The surface that this minibinder covers on futalosine hydrolase from Flexistipes combines a charged helical stretch with a largely hydrophobic patch, assembled from another helix, a strand and several loops. Every structure and binding outcome described here is computed, and none has been measured.

The target sequence is MEKSVVFVPTLKEAEKIFENVSFIKNNHGLYIAELKNIDVIITGIGKSNAAFSSCISLVNSSYYTVYLLGICGAYRNSGLKPGDIVSITKDYFADEGLMNSDGEYKLLSEMGFTINGGRNYSEFNCAEGLKKVIGNTVSFLSGTDKAAGLYQSKTKASVENMEGASLGMVCERLNISARQVRAVSNFCGDRKKQEWDIKKAFNVLRKFAEDYIL

The starting binder is SRRRRRRIRRIARRLDRKLRRALRRARRAGDTTQADNAELILDILKDVTEDSVGLAVMYYNMM

This is the structural model for those sequences.
Amino acid sequence: MEKSVVFVPTLKEAEKIFENVSFIKNNHGLYIAELKNIDVIITGIGKSNAAFSSCISLVNSSYYTVYLLGICGAYRNSGLKPGDIVSITKDYFADEGLMNSDGEYKLLSEMGFTINGGRNYSEFNCAEGLKKVIGNTVSFLSGTDKAAGLYQSKTKASVENMEGASLGMVCERLNISARQVRAVSNFCGDRKKQEWDIKKAFNVLRKFAEDYIL
Amino acid sequence: SRRRRRRIRRIARRLDRKLRRALRRARRAGDTTQADNAELILDILKDVTEDSVGLAVMYYNMM
């Protein structure tokens, strides 16, 4: 039997996307909801949780394909705004490297380290009907224009998240097809300039799941 | 543990008060988007767990 799996970073986010579903803890201590055609699994926030949860869930599994659903921040020069929904097809490990005393940094790949098969990014398949974008995966969300600018100086990313590149690496290593769909909830950078719309972001994620996953 | 549960309840109560103040400010200003944000975070806090409180704190600090 071929099933898809949907990863979501937190239980409360998953509850906003998938209405009227019950989560239980599985044998690995992860929250899971088992539906007819999909399982929904909670990864936990960030690169470490996403790697652990996806790896333990996918190794020796028969899942046909993977979705990662969540919200993201958009960089101000991206042309995106809160309520937009995008397919991240390339997601960078954007904050792993060496930071010097003036806050500049080099990525590990710029110093000759291989993170993901000679690359500092992971790739995802495109979700049909969505705009393709490049993403940055970070452990510290950019809360200043300077931080956002530093992350962007290394990539051509439009959006920022905390899990994508890590989960993508696991899926690539296990040779499993994966898609990452993110709804823009806010702009990256200075908080005083931010526009923030969580409700709109979850409404578009819920509609996507209803139309294309369920 | 009881100590951990008391701590997360205390954090949730403080955040609830901050969110209700933010909601009143947004409504007075006619800022329907910020009012919706505050209401969504308050809804997350209806179930007081470590995960719900953590997410609510994160979202509040991003507002």

The target's charged stretch carries K12, E13, E15 and K16, while its hydrophobic patch includes I71, W196, I198 and F202, bordered by D197 and K199. The binder meets them with its second and third helices and adjoining loops. Each variant is made from the best design so far, the incumbent, and compared with it. Swaps always refer to binder residues.

The first variant combines D36E in the second helix with M62Y in the third. D36 rests against the target's K199, and M62 against its L141 and W196. In the prediction, the pair seems to hurt binding. E36 forms a salt bridge with K199 but approaches the like charge of D197, while Y62 keeps W196 and trades L141 for the target's N186 and R191. Repulsion or the lost hydrophobic contact could be responsible, and the starting design stays.

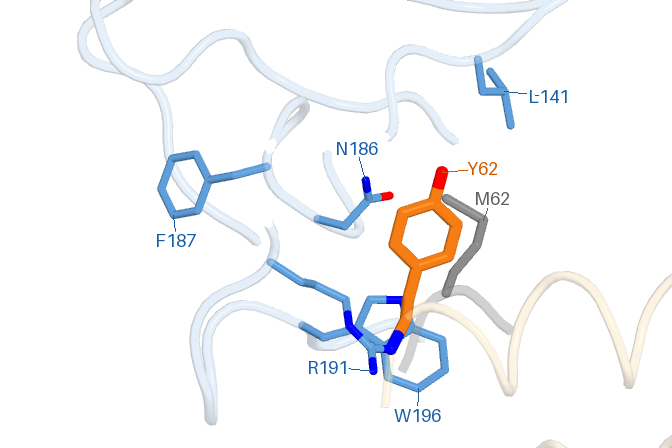
M62Y near the target's L141, N186, R191 and W196, with the old side chain gray, the new one orange and target residues blue. Here and below, any dashes link polar atoms that lie close in one sampled model; the description keeps to bonds found in a majority of the models.

Next come L40I and N61E. L40, in the second helix, lies against the target's I198 and K199, and N61, in the third, only grazes its R191. There is reason to expect stronger binding from this pair. I40 keeps the same partners and E61 still only brushes R191, so the contacts do not explain the gain. Isoleucine may fit more snugly, or glutamate may feel the arginine's charge from a distance. Both swaps enter the incumbent.

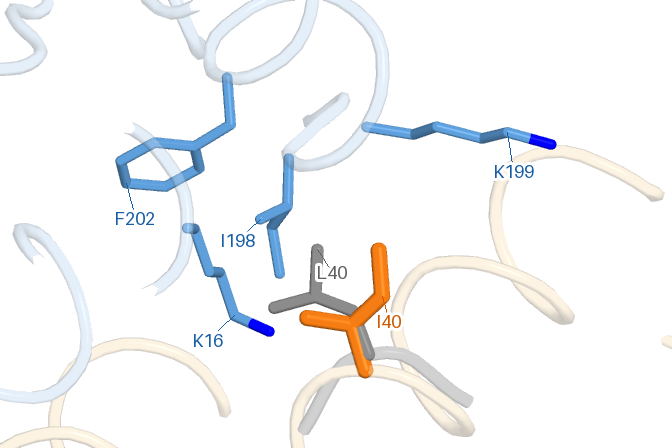
L40I beside the target's K16, I198, K199 and F202.

I44P and Y59W alter both helices. I44 touches the target's K12, while Y59 hydrogen-bonds to its E13 and nestles among I71, W196, I198 and F202. The model expects binding to fall. P44 still reaches K12, and W59 lies against E13 without the hydrogen bond and loses I71. The binder's N37 and I41 also leave I198. Proline lacks the backbone hydrogen that a helix needs, so distortion is a plausible cause, and the incumbent stands.

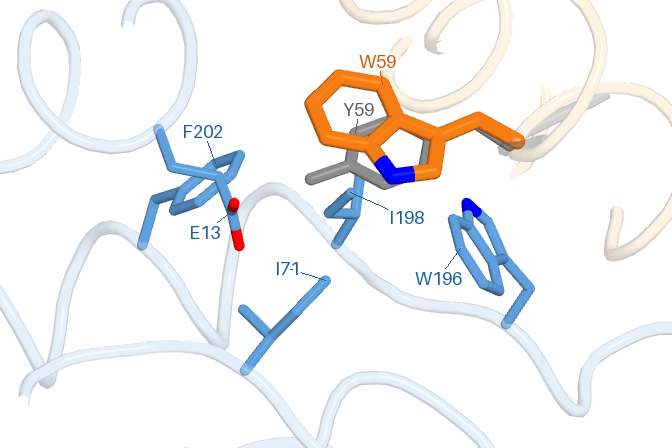
Y59W among the target's E13, I71, W196, I198 and F202.

Q34L and N37M both fall in the second helix. Q34 has no steady partner, whereas N37 touches the target's W196 and I198 and hydrogen-bonds to their backbone. In silico, the swaps should lower affinity sharply, and they are dropped. L34 finds no partner either. M37 still touches both target residues, but its side chain cannot replace the amide's hydrogen bonds, probably the larger cost.

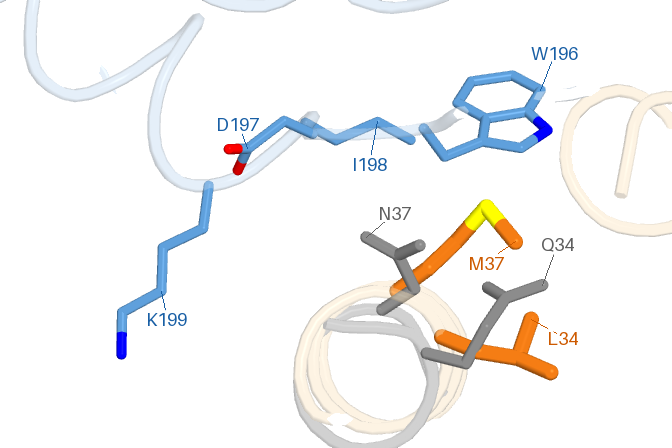
N37M and Q34L with the target's W196, D197, I198 and K199.

Another variant joins D43Y to E61T. D43, in the second helix, forms a salt bridge with the target's K16, and E61 skims its R191. The modelled interface is plausibly much less stable, so neither swap is kept. Y43 touches K12 and K16 and hydrogen-bonds to E15, and T61 bonds to R191 through the backbone. These additions apparently fail to repay the removal of negative charge near basic target residues and the loss of N37 and I41 from the target's I198.

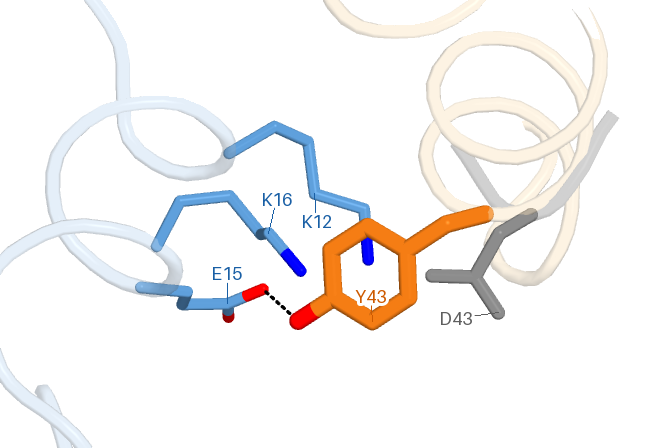
D43Y facing the target's K12, E15 and K16.

Q34W is tried with M63V. Q34 makes no lasting contact, and M63, at the binder's tip, leans on the target's W196. The predicted direction for binding is downward, leaving the incumbent in place. W34 gains no partner and V63 still meets W196, so the contacts reveal little, though the shorter valine may cover the ring less well.

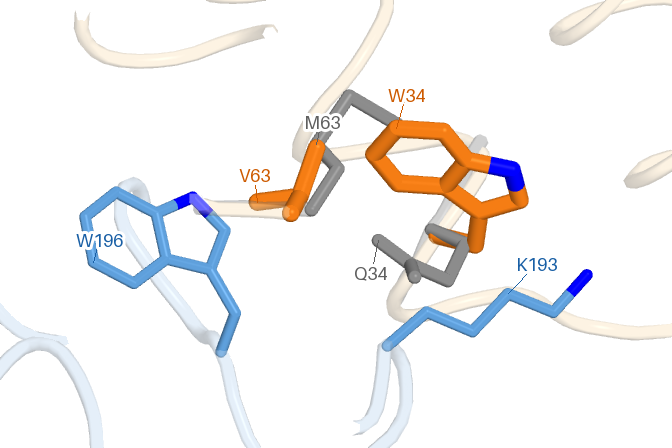
M63V and Q34W with the target's K193 and W196.

N37Q and D47H change the residue bonded to the target backbone and a loop aspartate that pairs with the target's K12, close to its E15. By computation, they seem to hurt binding severely and are discarded. The variant cannot be placed reliably, so its contacts are unknown. A longer amide could misalign the hydrogen bonds, and a mostly neutral histidine would forfeit the salt bridge.

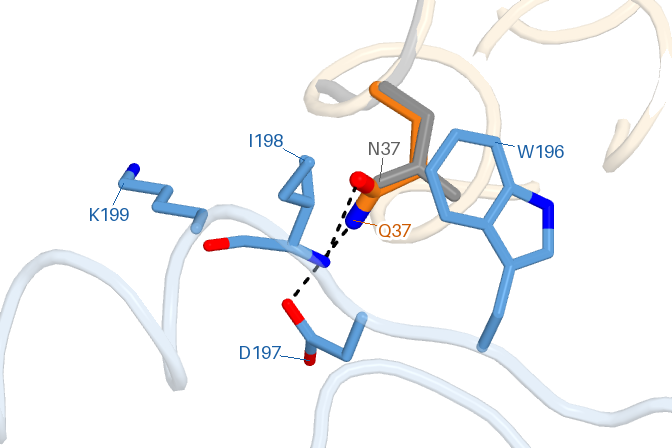
N37Q beside the target's W196, D197, I198 and K199.

In the third helix, S52R and L55H replace a serine touching the target's K12 and a leucine touching its T10 and E13. There is reason to expect much weaker binding, and the incumbent stays. R52 reaches L11 and pairs with E15 but sits near the positive K12, while H55 retains only T10. The binder's D43 switches from K16 to K12. A large cation may disturb the existing charge pairs, and histidine is a polar substitute for leucine.

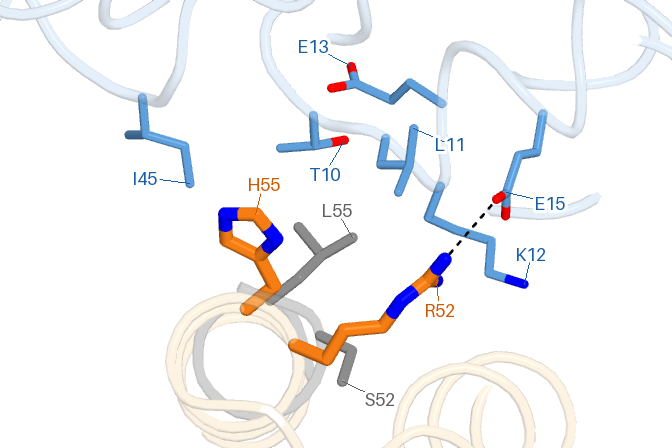
L55H and S52R near the target's T10, L11, K12, E13 and E15.

T33R comes with S52D. T33, in the second helix, touches the target's D197, and S52 its K12. The model expects binding to fall steeply, and both are set aside. R33 gains W196 and a salt bridge to D197, but D52 touches K12 without forming one, and the binder's D47 loses that lysine altogether. Neighbouring aspartates may interfere with each other, although arginine could carry its own cost.

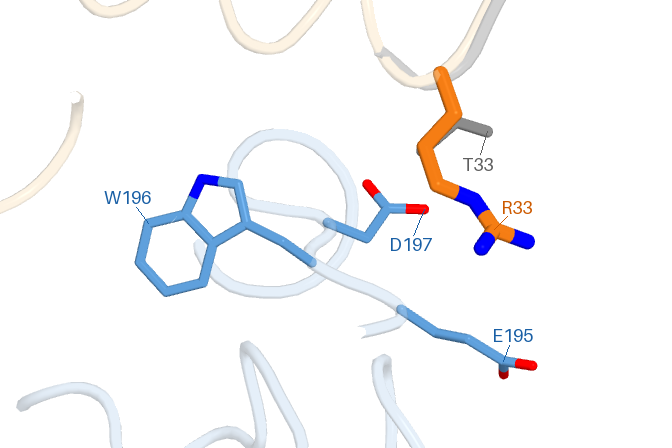
T33R beside the target's E195, W196 and D197.

N37Q returns with L55V, changing the asparagine bonded to the target's W196 and I198 and the leucine over its T10 and E13. In silico, affinity should drop greatly, so the incumbent holds. Q37 keeps the backbone bond to I198 but exchanges the one to W196 for a bond to D197. V55 reaches only T10. The likely lesson is that length matters even when chemical character is preserved.

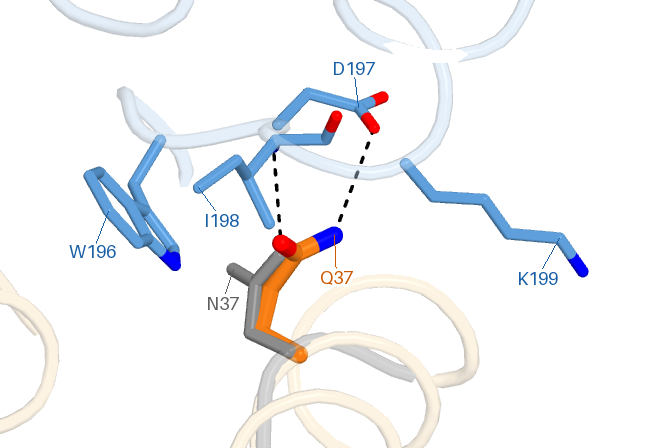
N37Q with the target's W196, D197, I198 and K199.

D36E is now paired with Y59F. In this incumbent, D36 already forms a salt bridge with the target's K199, while Y59 lies in the hydrophobic patch and bonds to E13. The predicted interface is plausibly less stable, and neither swap survives. E36 keeps the bridge but again nears D197. F59 keeps the hydrophobic contacts but has no hydroxyl for E13. Either the repulsion or the uncompensated loss of that bond could account for the decline.

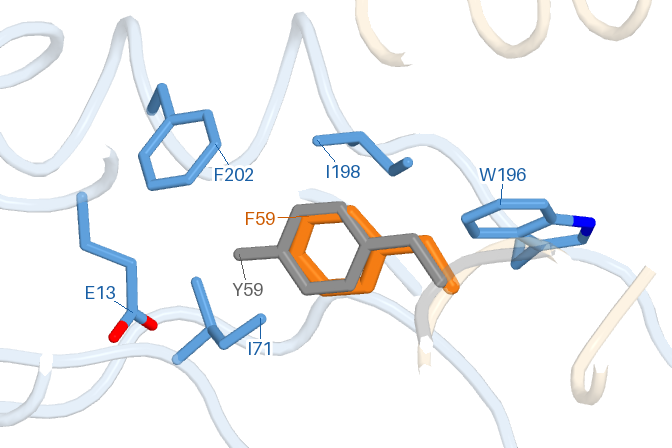
Y59F among the target's E13, I71, W196, I198 and F202.

I41V and M62K change a second-helix residue touching the target's I198 and a third-helix residue touching its W196. Computed binding moves downward, and the incumbent remains. V41 hardly reaches I198, while K62 keeps W196 and hydrogen-bonds to the target's N186. That bond presumably cannot offset thinner packing or a charge beside the hydrophobic patch.

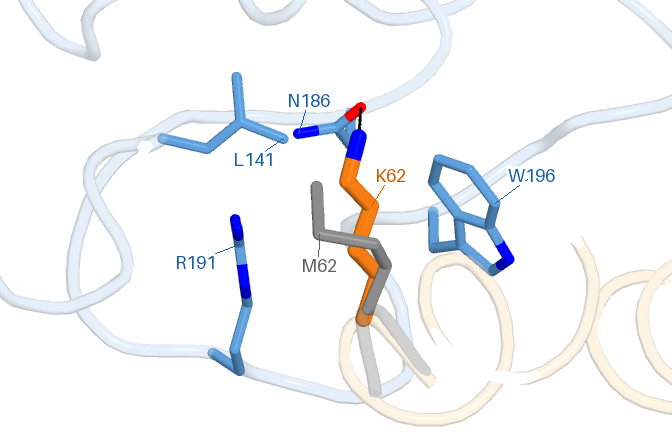
M62K near the target's L141, N186, R191 and W196.

I41K and L55S replace the isoleucine against the target's I198 and the leucine against its T10 and E13. In the model, they seem to hurt binding badly and are dropped. No trustworthy binding arrangement emerges. Making both helices more polar probably removes too much of their hydrophobic contact surface.

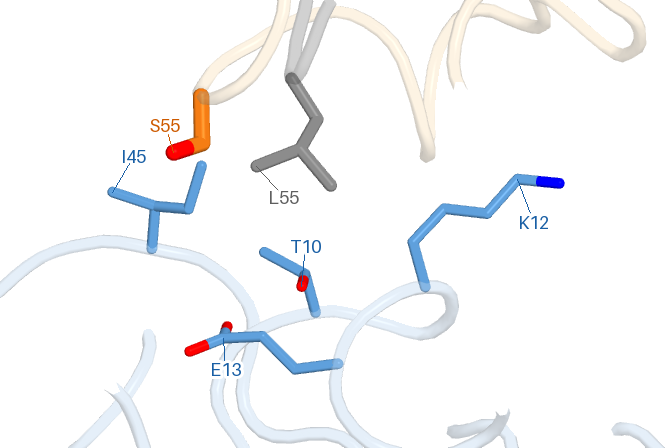
L55S with the target's T10, K12, E13 and I45.

N37Y and L55N again alter the binder's link to the backbone of W196 and I198 and its contact with T10 and E13. There is reason to expect far weaker binding, so the incumbent continues. The binder's position is uncertain here too. Tyrosine is probably too bulky for the asparagine's bonding geometry, and N55 offers little nonpolar surface.

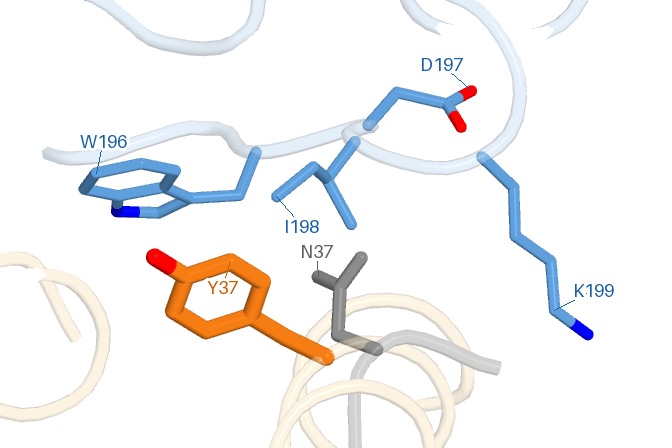
N37Y beside the target's W196, D197, I198 and K199.

D36N and N37H change adjacent residues, one paired with the target's K199 and the other bonded to the backbone just before it. The model expects a large fall in binding, and neither is retained. It finds no dependable placement, perhaps because neutralizing one residue and reshaping the other loosens the same anchor.

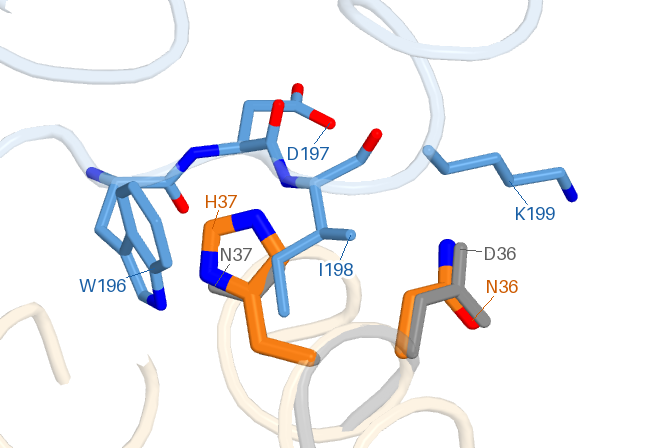
N37H and D36N, laid onto the earlier design's pose, with the target's W196, D197, I198 and K199.

A38V accompanies Y59W. A38, in the second helix, has no steady target contact, and Y59 spans the target's E13 and hydrophobic patch. In silico, the pair should raise affinity, and it joins the incumbent. V38 also has no steady partner. W59 gives up the hydrogen bond but touches E13, I71, W196, I198 and F202. The binder's M62 gains L141 and a backbone hydrogen bond to W196, while L55 leaves E13. The larger ring may fill the patch better, which would point to proline as the earlier problem, but valine may also help within the binder.

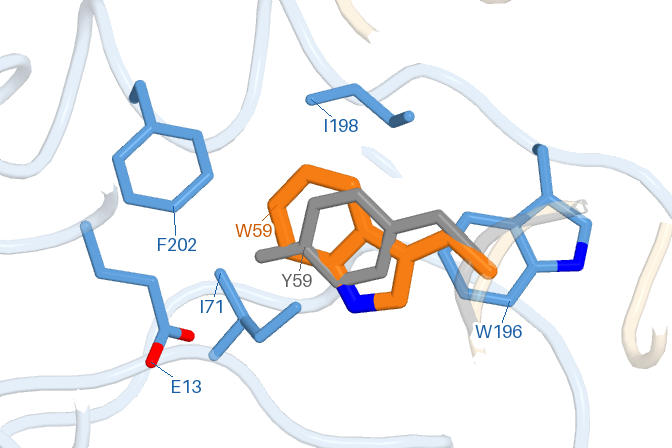
Y59W surrounded by the target's E13, I71, W196, I198 and F202.

T33R is combined with L55A, replacing contacts with the target's D197 and T10, respectively. The computed interface is plausibly far less stable, and the incumbent is unchanged. R33 again bridges to D197, but A55 loses touch with the target. The binder's D51 bonds to the backbone of L11 and K12, while W59 loses E13 and W196. Removing leucine's bulk may let the third helix shift.

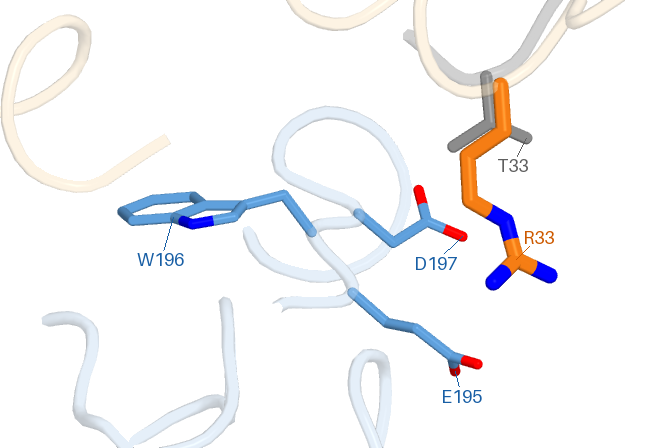
T33R near the target's E195, W196 and D197.

D36N and I40K replace the partner of the target's K199 and an isoleucine lying against its K16, I198 and K199. The predicted direction for binding is steeply downward, and both are rejected. No convincing complex is obtained. Losing a negative charge while inserting a positive one between target lysines is a likely cause.

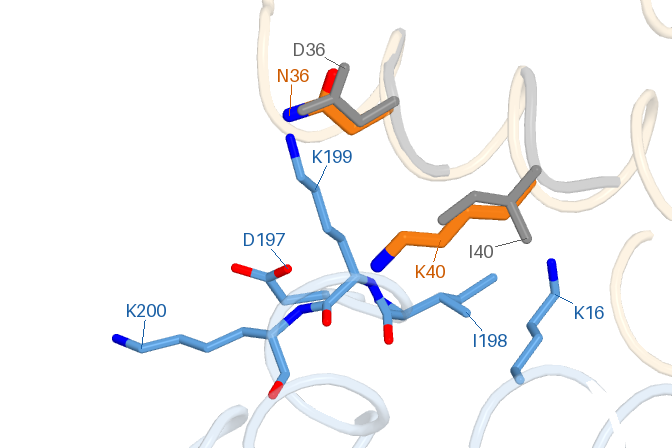
I40K and D36N, laid onto the earlier design's pose, with the target's K16, D197, I198 and K199.

The best design carries A38V, L40I, Y59W and N61E. It is predicted to bind far better than the start, with a confidently modelled interface.

Its sequence is SRRRRRRIRRIARRLDRKLRRALRRARRAGDTTQADNVEIILDILKDVTEDSVGLAVMWYEMM

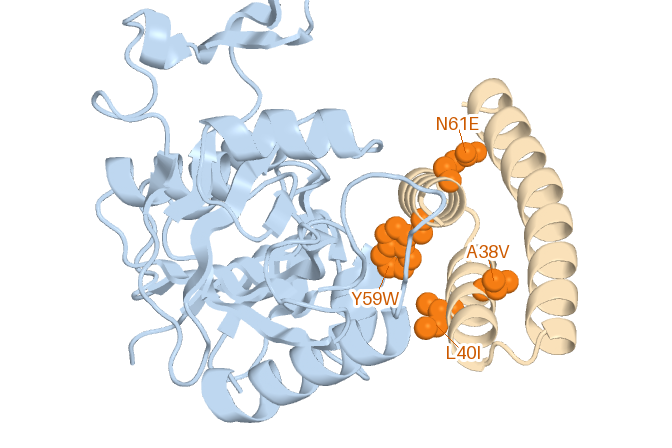
The final complex, with the target pale blue, the binder pale orange and the side chains that differ from the start as orange spheres.

Because the swaps come in pairs, preferences at single positions remain inferences. The predictions favor a hydrophobic centre on the binder: a large aromatic at 59, tryptophan in the best design, against the target's I71, W196, I198 and F202, isoleucines at 40 and 41 against I198, and methionines at 62 and 63 against W196. They favor asparagine at 37 for bonding to the target backbone and leucine at 55 over T10, since every variant replacing either fares far worse in the model. Around this centre, they favor aspartates at 36, 43 and 47 facing the target's lysines, and small neutral residues at 33 and 52. V38 and E61 accompany predicted gains without a clear role in the contacts. The predictions argue against proline in the second helix, lysine at the hydrophobic positions, and longer side chains that win a salt bridge or hydrogen bond while disturbing the existing fit.